Client: The target is a glyoxalase from Methylobacterium sp. Leaf86: MNGDVGSTGGAILDHIEFAVADAERSRRFYEGALGSLGISVVIRLGPERSRTGGTRYGMGQDGYPRIWFHDGEAPGTPIHLALATSKRDIVNAFHRAALAAGGIDNGAPGIREQYHPSYYAAFVRDPDGNNIEVVCQVSN

The starting nanobody, numbered sequentially, is: EVQLVESGGGQVETGGSLRLSCQASGSGVDEYTYAWFRQRPGKEREFVATIVNDDGTTTYGSSVKGRFTISRDNAKSTVYLQMNSLKPEDTAVYYCYALLGFKRSWGQGTQVTVSS

Computed backbone of the complex, before any changes:
Amino acid sequence: MNGDVGSTGGAILDHIEFAVADAERSRRFYEGALGSLGISVVIRLGPERSRTGGTRYGMGQDGYPRIWFHDGEAPGTPIHLALATSKRDIVNAFHRAALAAGGIDNGAPGIREQYHPSYYAAFVRDPDGNNIEVVCQVSN
Amino acid sequence: EVQLVESGGGQVETGGSLRLSCQASGSGVDEYTYAWFRQRPGKEREFVATIVNDDGTTTYGSSVKGRFTISRDNAKSTVYLQMNSLKPEDTAVYYCYALLGFKRSWGQGTQVTVSS
Repeated sequence: MNGDVGSTGGAILDHIEFAVADAERSRRFYEGALGSLGISVVIRLGPERSRTGGTRYGMGQDGYPRIWFHDGEAPGTPIHLALATSKRDIVNAFHRAALAAGGIDNGAPGIREQYHPSYYAAFVRDPDGNNIEVVCQVSN
Repeated sequence: EVQLVESGGGQVETGGSLRLSCQASGSGVDEYTYAWFRQRPGKEREFVATIVNDDGTTTYGSSVKGRFTISRDNAKSTVYLQMNSLKPEDTAVYYCYALLGFKRSWGQGTQVTVSS
């Protein structure tokens, strides 16, 4: 049946996955931080389904895991990941929740005019130093 | 691979209750995350509820939160959706969904009709 939930059809990114030092710590951070986006853990895979022998978590909005992280190997160089939303209130809620979940502030919610007048974003570092951004680009 | 068969659909009056069942079969059925989705007339399929394979954490769509409850019985390989305080807007085909890694499996659906 058409309408498989979680399919983006034609999108270049189906999912991403990155290494973290401690999968349980990262799970706690991301569940706290990404709630305003409707993103929660939807699947856990144990050592038998992991290249590293660690735990893998998959998170998504609608039952399909789009953001994965795993432990069992050293994290790589920190990445910058930007998640999109259509509401500035969600950017604000992300920033508050990510800080409350133990993230390190890397840019309060606000316009980033160097990009364009409608680029409203916030930035928080996760436990492994990855720069997590939520951005709303909808014109007001 | 998991195969999913829904049951328990039917016609019920506004304010009533129904309990849907999803029988899962195949290898590794206890390792899957399960969810319910629905497709209302003329609408796209939408998320209803999920129960995660890890600790059994449940999540609900905003239109059903507080009225519907997802649960699982691993001994019977069965997932349930208890639907209370039903409204005409809950009329839909309800689909069981299973996820392991990137593997998505769907049941054939069961019709729920809520009459005024």

Consultant: Every structure and outcome here comes from prediction, with no binding measured.

Client: Would the binder bind better or worse with lysine in place of Thr59, in CDR2?

Consultant: Better, by prediction. Threonine only grazes the target's Ser40, while lysine rests against it, so longer reach may help. This becomes the template, the best design so far, on which further edits are made.

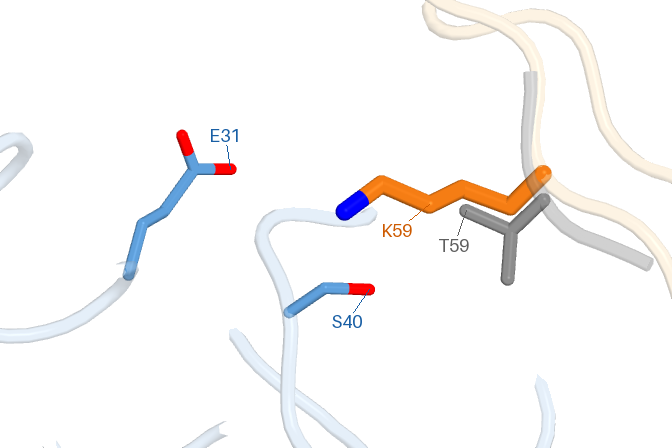
Lysine in place of Thr59 near the target's Glu31 and Ser40, with the old side chain gray, the new one orange and target residues blue. The close-ups each come from a single predicted structure, whose polar contacts are dashed; some don't hold up in repeat predictions, and the text doesn't count them.

Client: Does tyrosine in place of Val52, also in CDR2, leave binding intact?

Consultant: No, it severely impairs predicted binding. Valine sits against the target's Val41, and tyrosine extends to Ile43 and Arg44 as well. But the binder's Thr33 and Asn53 lose their hydrogen bonds to the backbone of target Val42 and Arg44. The ring probably pries them off that strand, and new contacts elsewhere don't compensate.

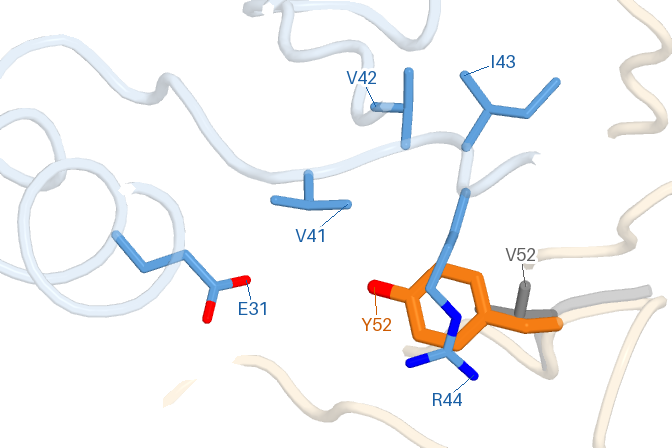
Tyrosine in place of Val52, with target residues Val41 through Arg44.

Client: What happens if we go with aspartate in place of Leu99 and tyrosine in place of Arg104, both in CDR3?

Consultant: Predicted binding gets much weaker, with no reliable placement on the target. In the template, Leu99 nestles against the target's Val42, Ile43 and Pro65, and Arg104 against its Tyr64. Burying a charge in that greasy patch could be costly, but this round can't separate the edits.

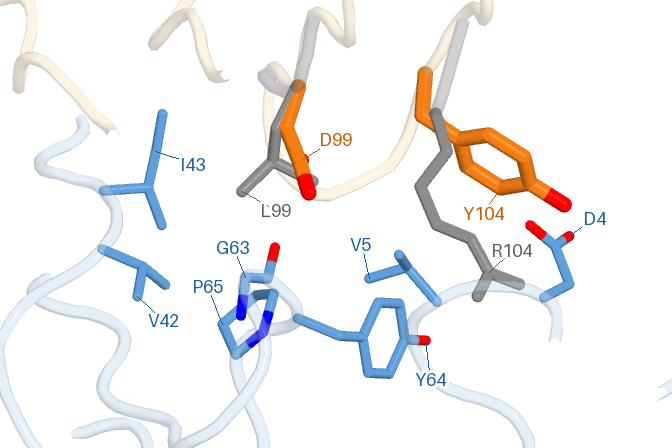
Aspartate in place of Leu99 and tyrosine in place of Arg104, near the target's Val42, Ile43, Tyr64 and Pro65.

Client: Is binding better or worse with tryptophan in place of Glu31, in CDR1?

Consultant: Worse, the model suggests. Glutamate forms a salt bridge with the target's Arg49, despite the like charge of its Glu48 nearby. Tryptophan lies against Arg49, which apparently doesn't make up for the charge pairing.

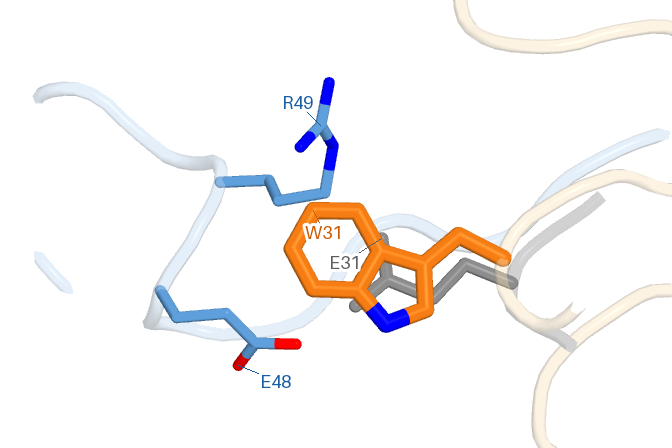
Tryptophan in place of Glu31, beside the target's Glu48 and Arg49.

Client: Does binding survive valine in place of Glu31 together with histidine in place of Arg104?

Consultant: No, it is predicted to suffer badly, and the complex becomes uncertain. Valine can't form the salt bridge to the target's Arg49, and histidine may not reproduce arginine's contact with its Tyr64. Either or both could matter.

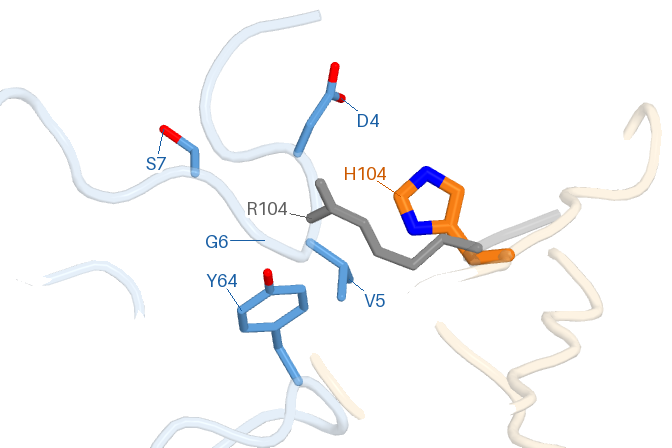
Histidine in place of Arg104, near the target's Asp4, Val5 and Tyr64.

Client: What happens with arginine in place of Phe102, in CDR3?

Consultant: Modelled binding falls sharply, leaving no dependable arrangement. Phenylalanine fits among the target's His15, Tyr64 and Trp68. A long, positively charged side chain may not fit that aromatic pocket.

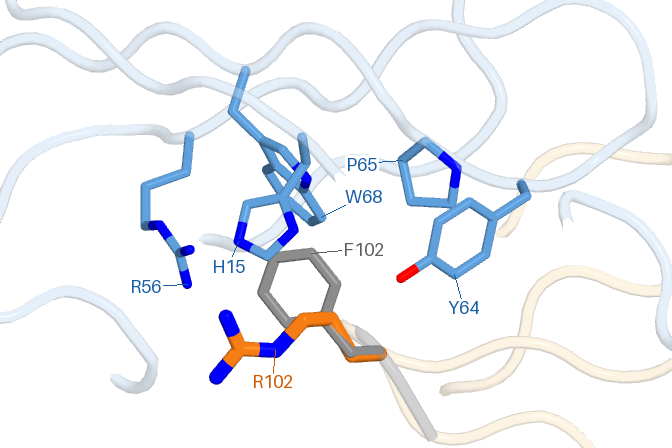
Arginine in place of Phe102, with the target's His15, Tyr64 and Trp68.

Client: Would it bind better or worse with isoleucine in place of Val52 and serine in place of Phe102?

Consultant: Much worse, by prediction, again without a trustworthy complex. Isoleucine adds bulk beside the target's Val41, while serine may be too short to span the aromatic pocket. Neither can be singled out.

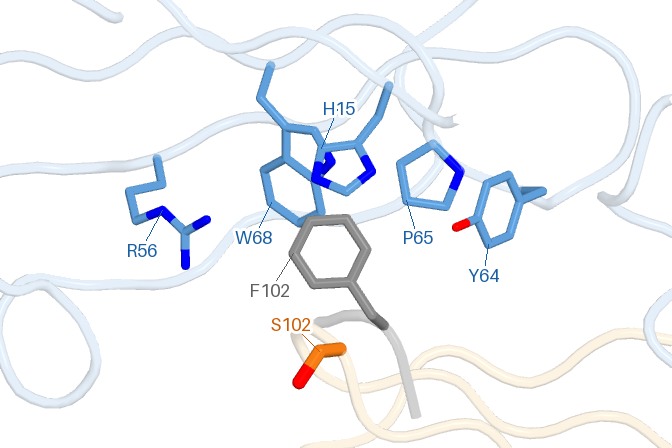
Serine in place of Phe102, with the target's His15, Tyr64 and Trp68.

Client: Does phenylalanine in place of Tyr97, in CDR3, leave binding intact?

Consultant: No, it impairs predicted binding. Tyrosine touches the target's Gly63 and hydrogen-bonds to its backbone. Without the hydroxyl, the bond disappears and the ring hardly reaches Gly63. Other contacts rearrange too, but the hydroxyl looks like a useful anchor.

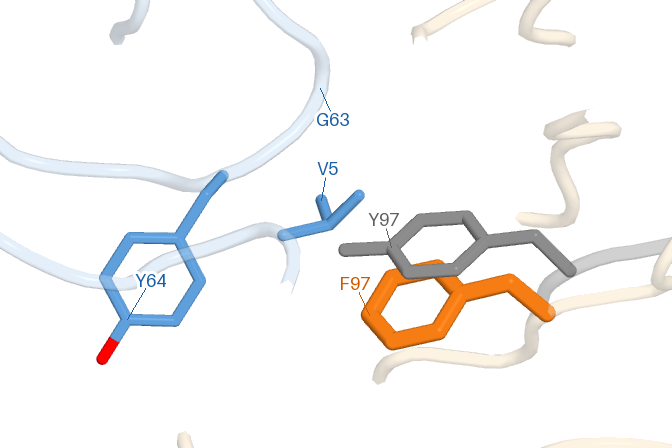
Phenylalanine in place of Tyr97, near the target's Gly63 and Tyr64.

Client: What happens if we go with leucine in place of Lys59?

Consultant: Binding is expected to get much weaker. Leucine only skims the target's Ser40, where lysine rested, and Val41. The binder's Asn53 also loses contact with target Ile43. Lysine's length or charge may matter, though these small changes don't explain so large a drop.

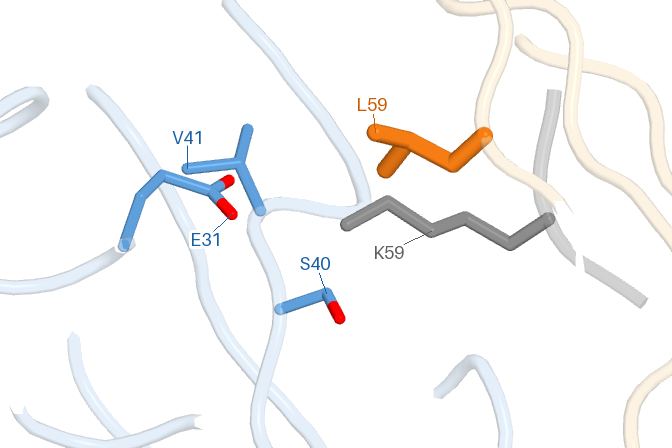
Leucine in place of Lys59, near the target's Glu31, Ser40 and Val41.

Client: Is it better or worse with phenylalanine in place of Val52?

Consultant: Far worse, in the model. Like tyrosine, it reaches beyond the target's Val41 to Ile43 and Arg44, and the binder shifts. Its Thr33 and Asn53 again lose their bonds to the target's backbone, which points to ring bulk as the shared problem.

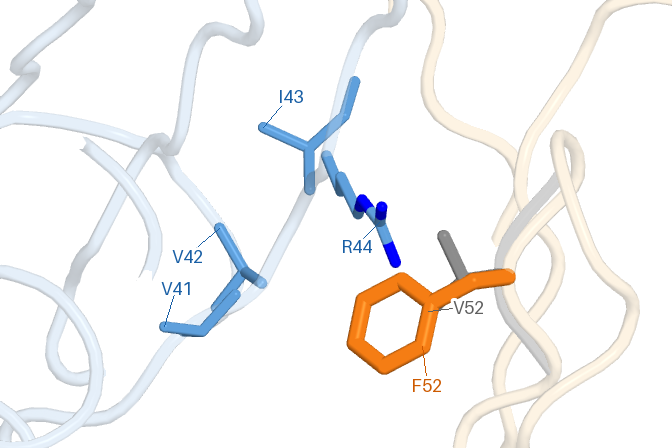
Phenylalanine in place of Val52, with target residues Val41 through Arg44.

Client: Does binding hold up with phenylalanine in place of Leu99?

Consultant: No, predicted binding is heavily impaired, and no convincing complex emerges. Both side chains are hydrophobic, so the patch formed by the target's Val42, Ile43 and Pro65 seems to demand leucine's size and shape too.

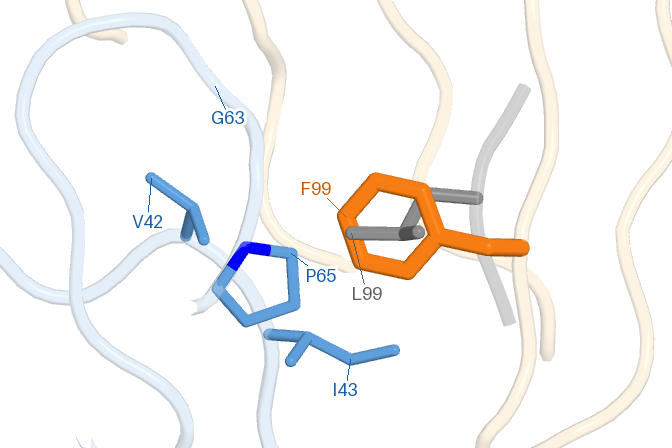
Phenylalanine in place of Leu99, near the target's Val42, Ile43 and Pro65.

Client: What happens with tyrosine in place of Glu31?

Consultant: Computed binding gets weaker. The salt bridge goes, and tyrosine merely brushes the target's Glu48 and Arg49. As with tryptophan, a ring seems a poor substitute for the negative charge.

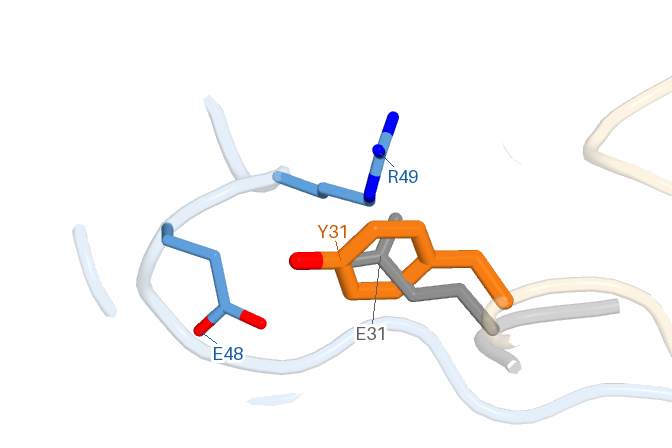
Tyrosine in place of Glu31, beside the target's Glu48 and Arg49.

Client: Would it bind better or worse with lysine in place of Leu99?

Consultant: Much worse, the model says, and the binder's position becomes unclear. Lysine would bring a charge to the target's Val42, Ile43 and Pro65, which offer nothing obvious to balance it.

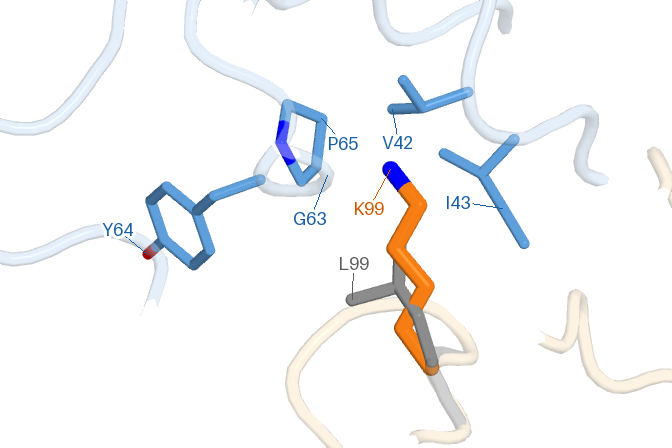
Lysine in place of Leu99, near the target's Val42, Ile43 and Pro65.

Client: Do isoleucine in place of Leu100 and aspartate in place of Gly101, both in CDR3, leave binding intact?

Consultant: Yes, and they improve predicted binding. Isoleucine keeps leucine's contact with the target's Arg49. Glycine had only faint contacts, whereas aspartate forms salt bridges with the target's Arg49 and Arg56. Those are a plausible source of the gain, though neither edit appears alone. Both join Lys59 in the template.

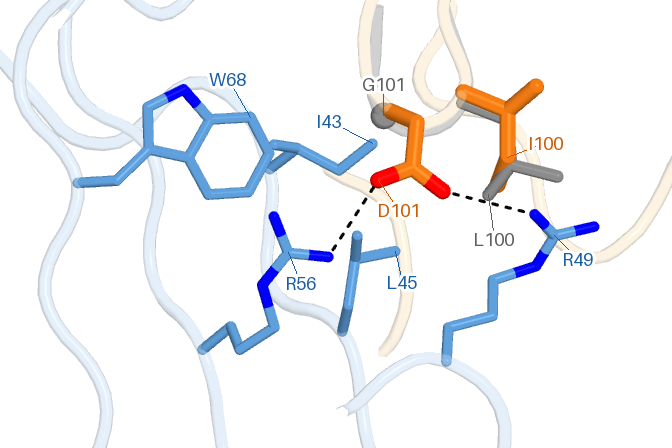
Isoleucine in place of Leu100 and aspartate in place of Gly101, near the target's Arg49 and Arg56.

Client: What happens if we go with asparagine in place of Phe102?

Consultant: Predicted binding improves. Asparagine keeps the contacts with the target's His15, Tyr64 and Trp68, and adds hydrogen bonds to Tyr64, Trp68 and the backbone of Pro65. Its own backbone also bonds to Tyr64. The pocket apparently has polar partners that a compact, neutral amide can satisfy. Asn102 enters the template.

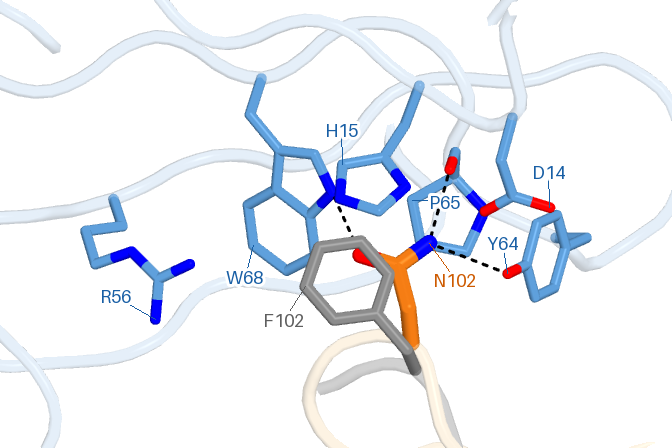
Asparagine in place of Phe102, with the target's His15, Tyr64, Pro65 and Trp68.

Client: Is binding better or worse with arginine in place of both Leu99 and Asn102?

Consultant: Far worse, by prediction, with no credible docking. The edits remove leucine, which now touches the target's Ile43, Tyr64 and Pro65, and asparagine with its hydrogen bonds. Positive charge fared badly at each position earlier, so both may contribute.

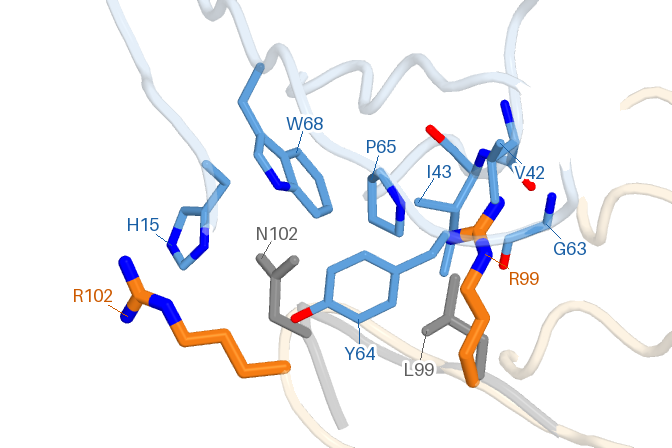
Arginine in place of Leu99 and Asn102, near the target's His15, Ile43, Tyr64, Pro65 and Trp68.

Client: Which design comes out best overall?

Consultant: The template carrying Lys59, Ile100, Asp101 and Asn102. It has a confidently modelled interface and is predicted to bind far better than the starting nanobody.

Its sequence is: EVQLVESGGGQVETGGSLRLSCQASGSGVDEYTYAWFRQRPGKEREFVATIVNDDGTTKYGSSVKGRFTISRDNAKSTVYLQMNSLKPEDTAVYYCYALIDNKRSWGQGTQVTVSS

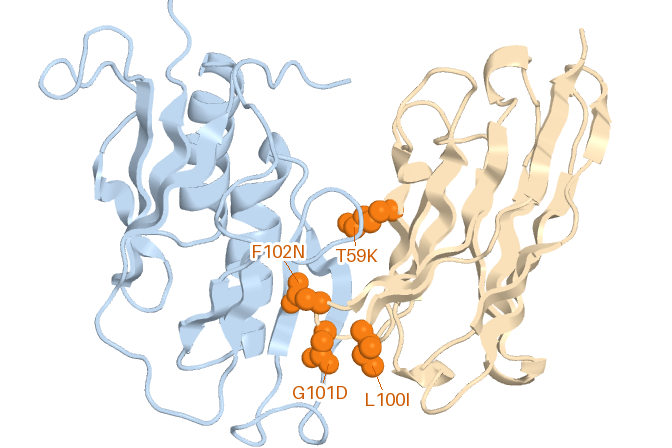
The final complex, with the target pale blue, the binder pale orange and the changed side chains as orange spheres.

Client: So what does this target want from a binder?

Consultant: The predictions favor acidic side chains facing its arginines: the binder's Glu31 at Arg49, Asp54 at Arg44, and Asp101 at Arg49 and Arg56. They favor leucine at binder position 99 against the hydrophobic patch, and asparagine at 102, hydrogen-bonding within the aromatic pocket.

The binder also grips the target's backbone through Thr33, Asn53 and Tyr97, and a small valine at 52 seems to leave room for the first two. Lysine is preferred at 59, although it makes no clear contact in the final model.

In the binder, the predictions argue against rings at 31, 52 and 99, charge at 99, arginine at 102, leucine at 59 and losing the hydroxyl of Tyr97.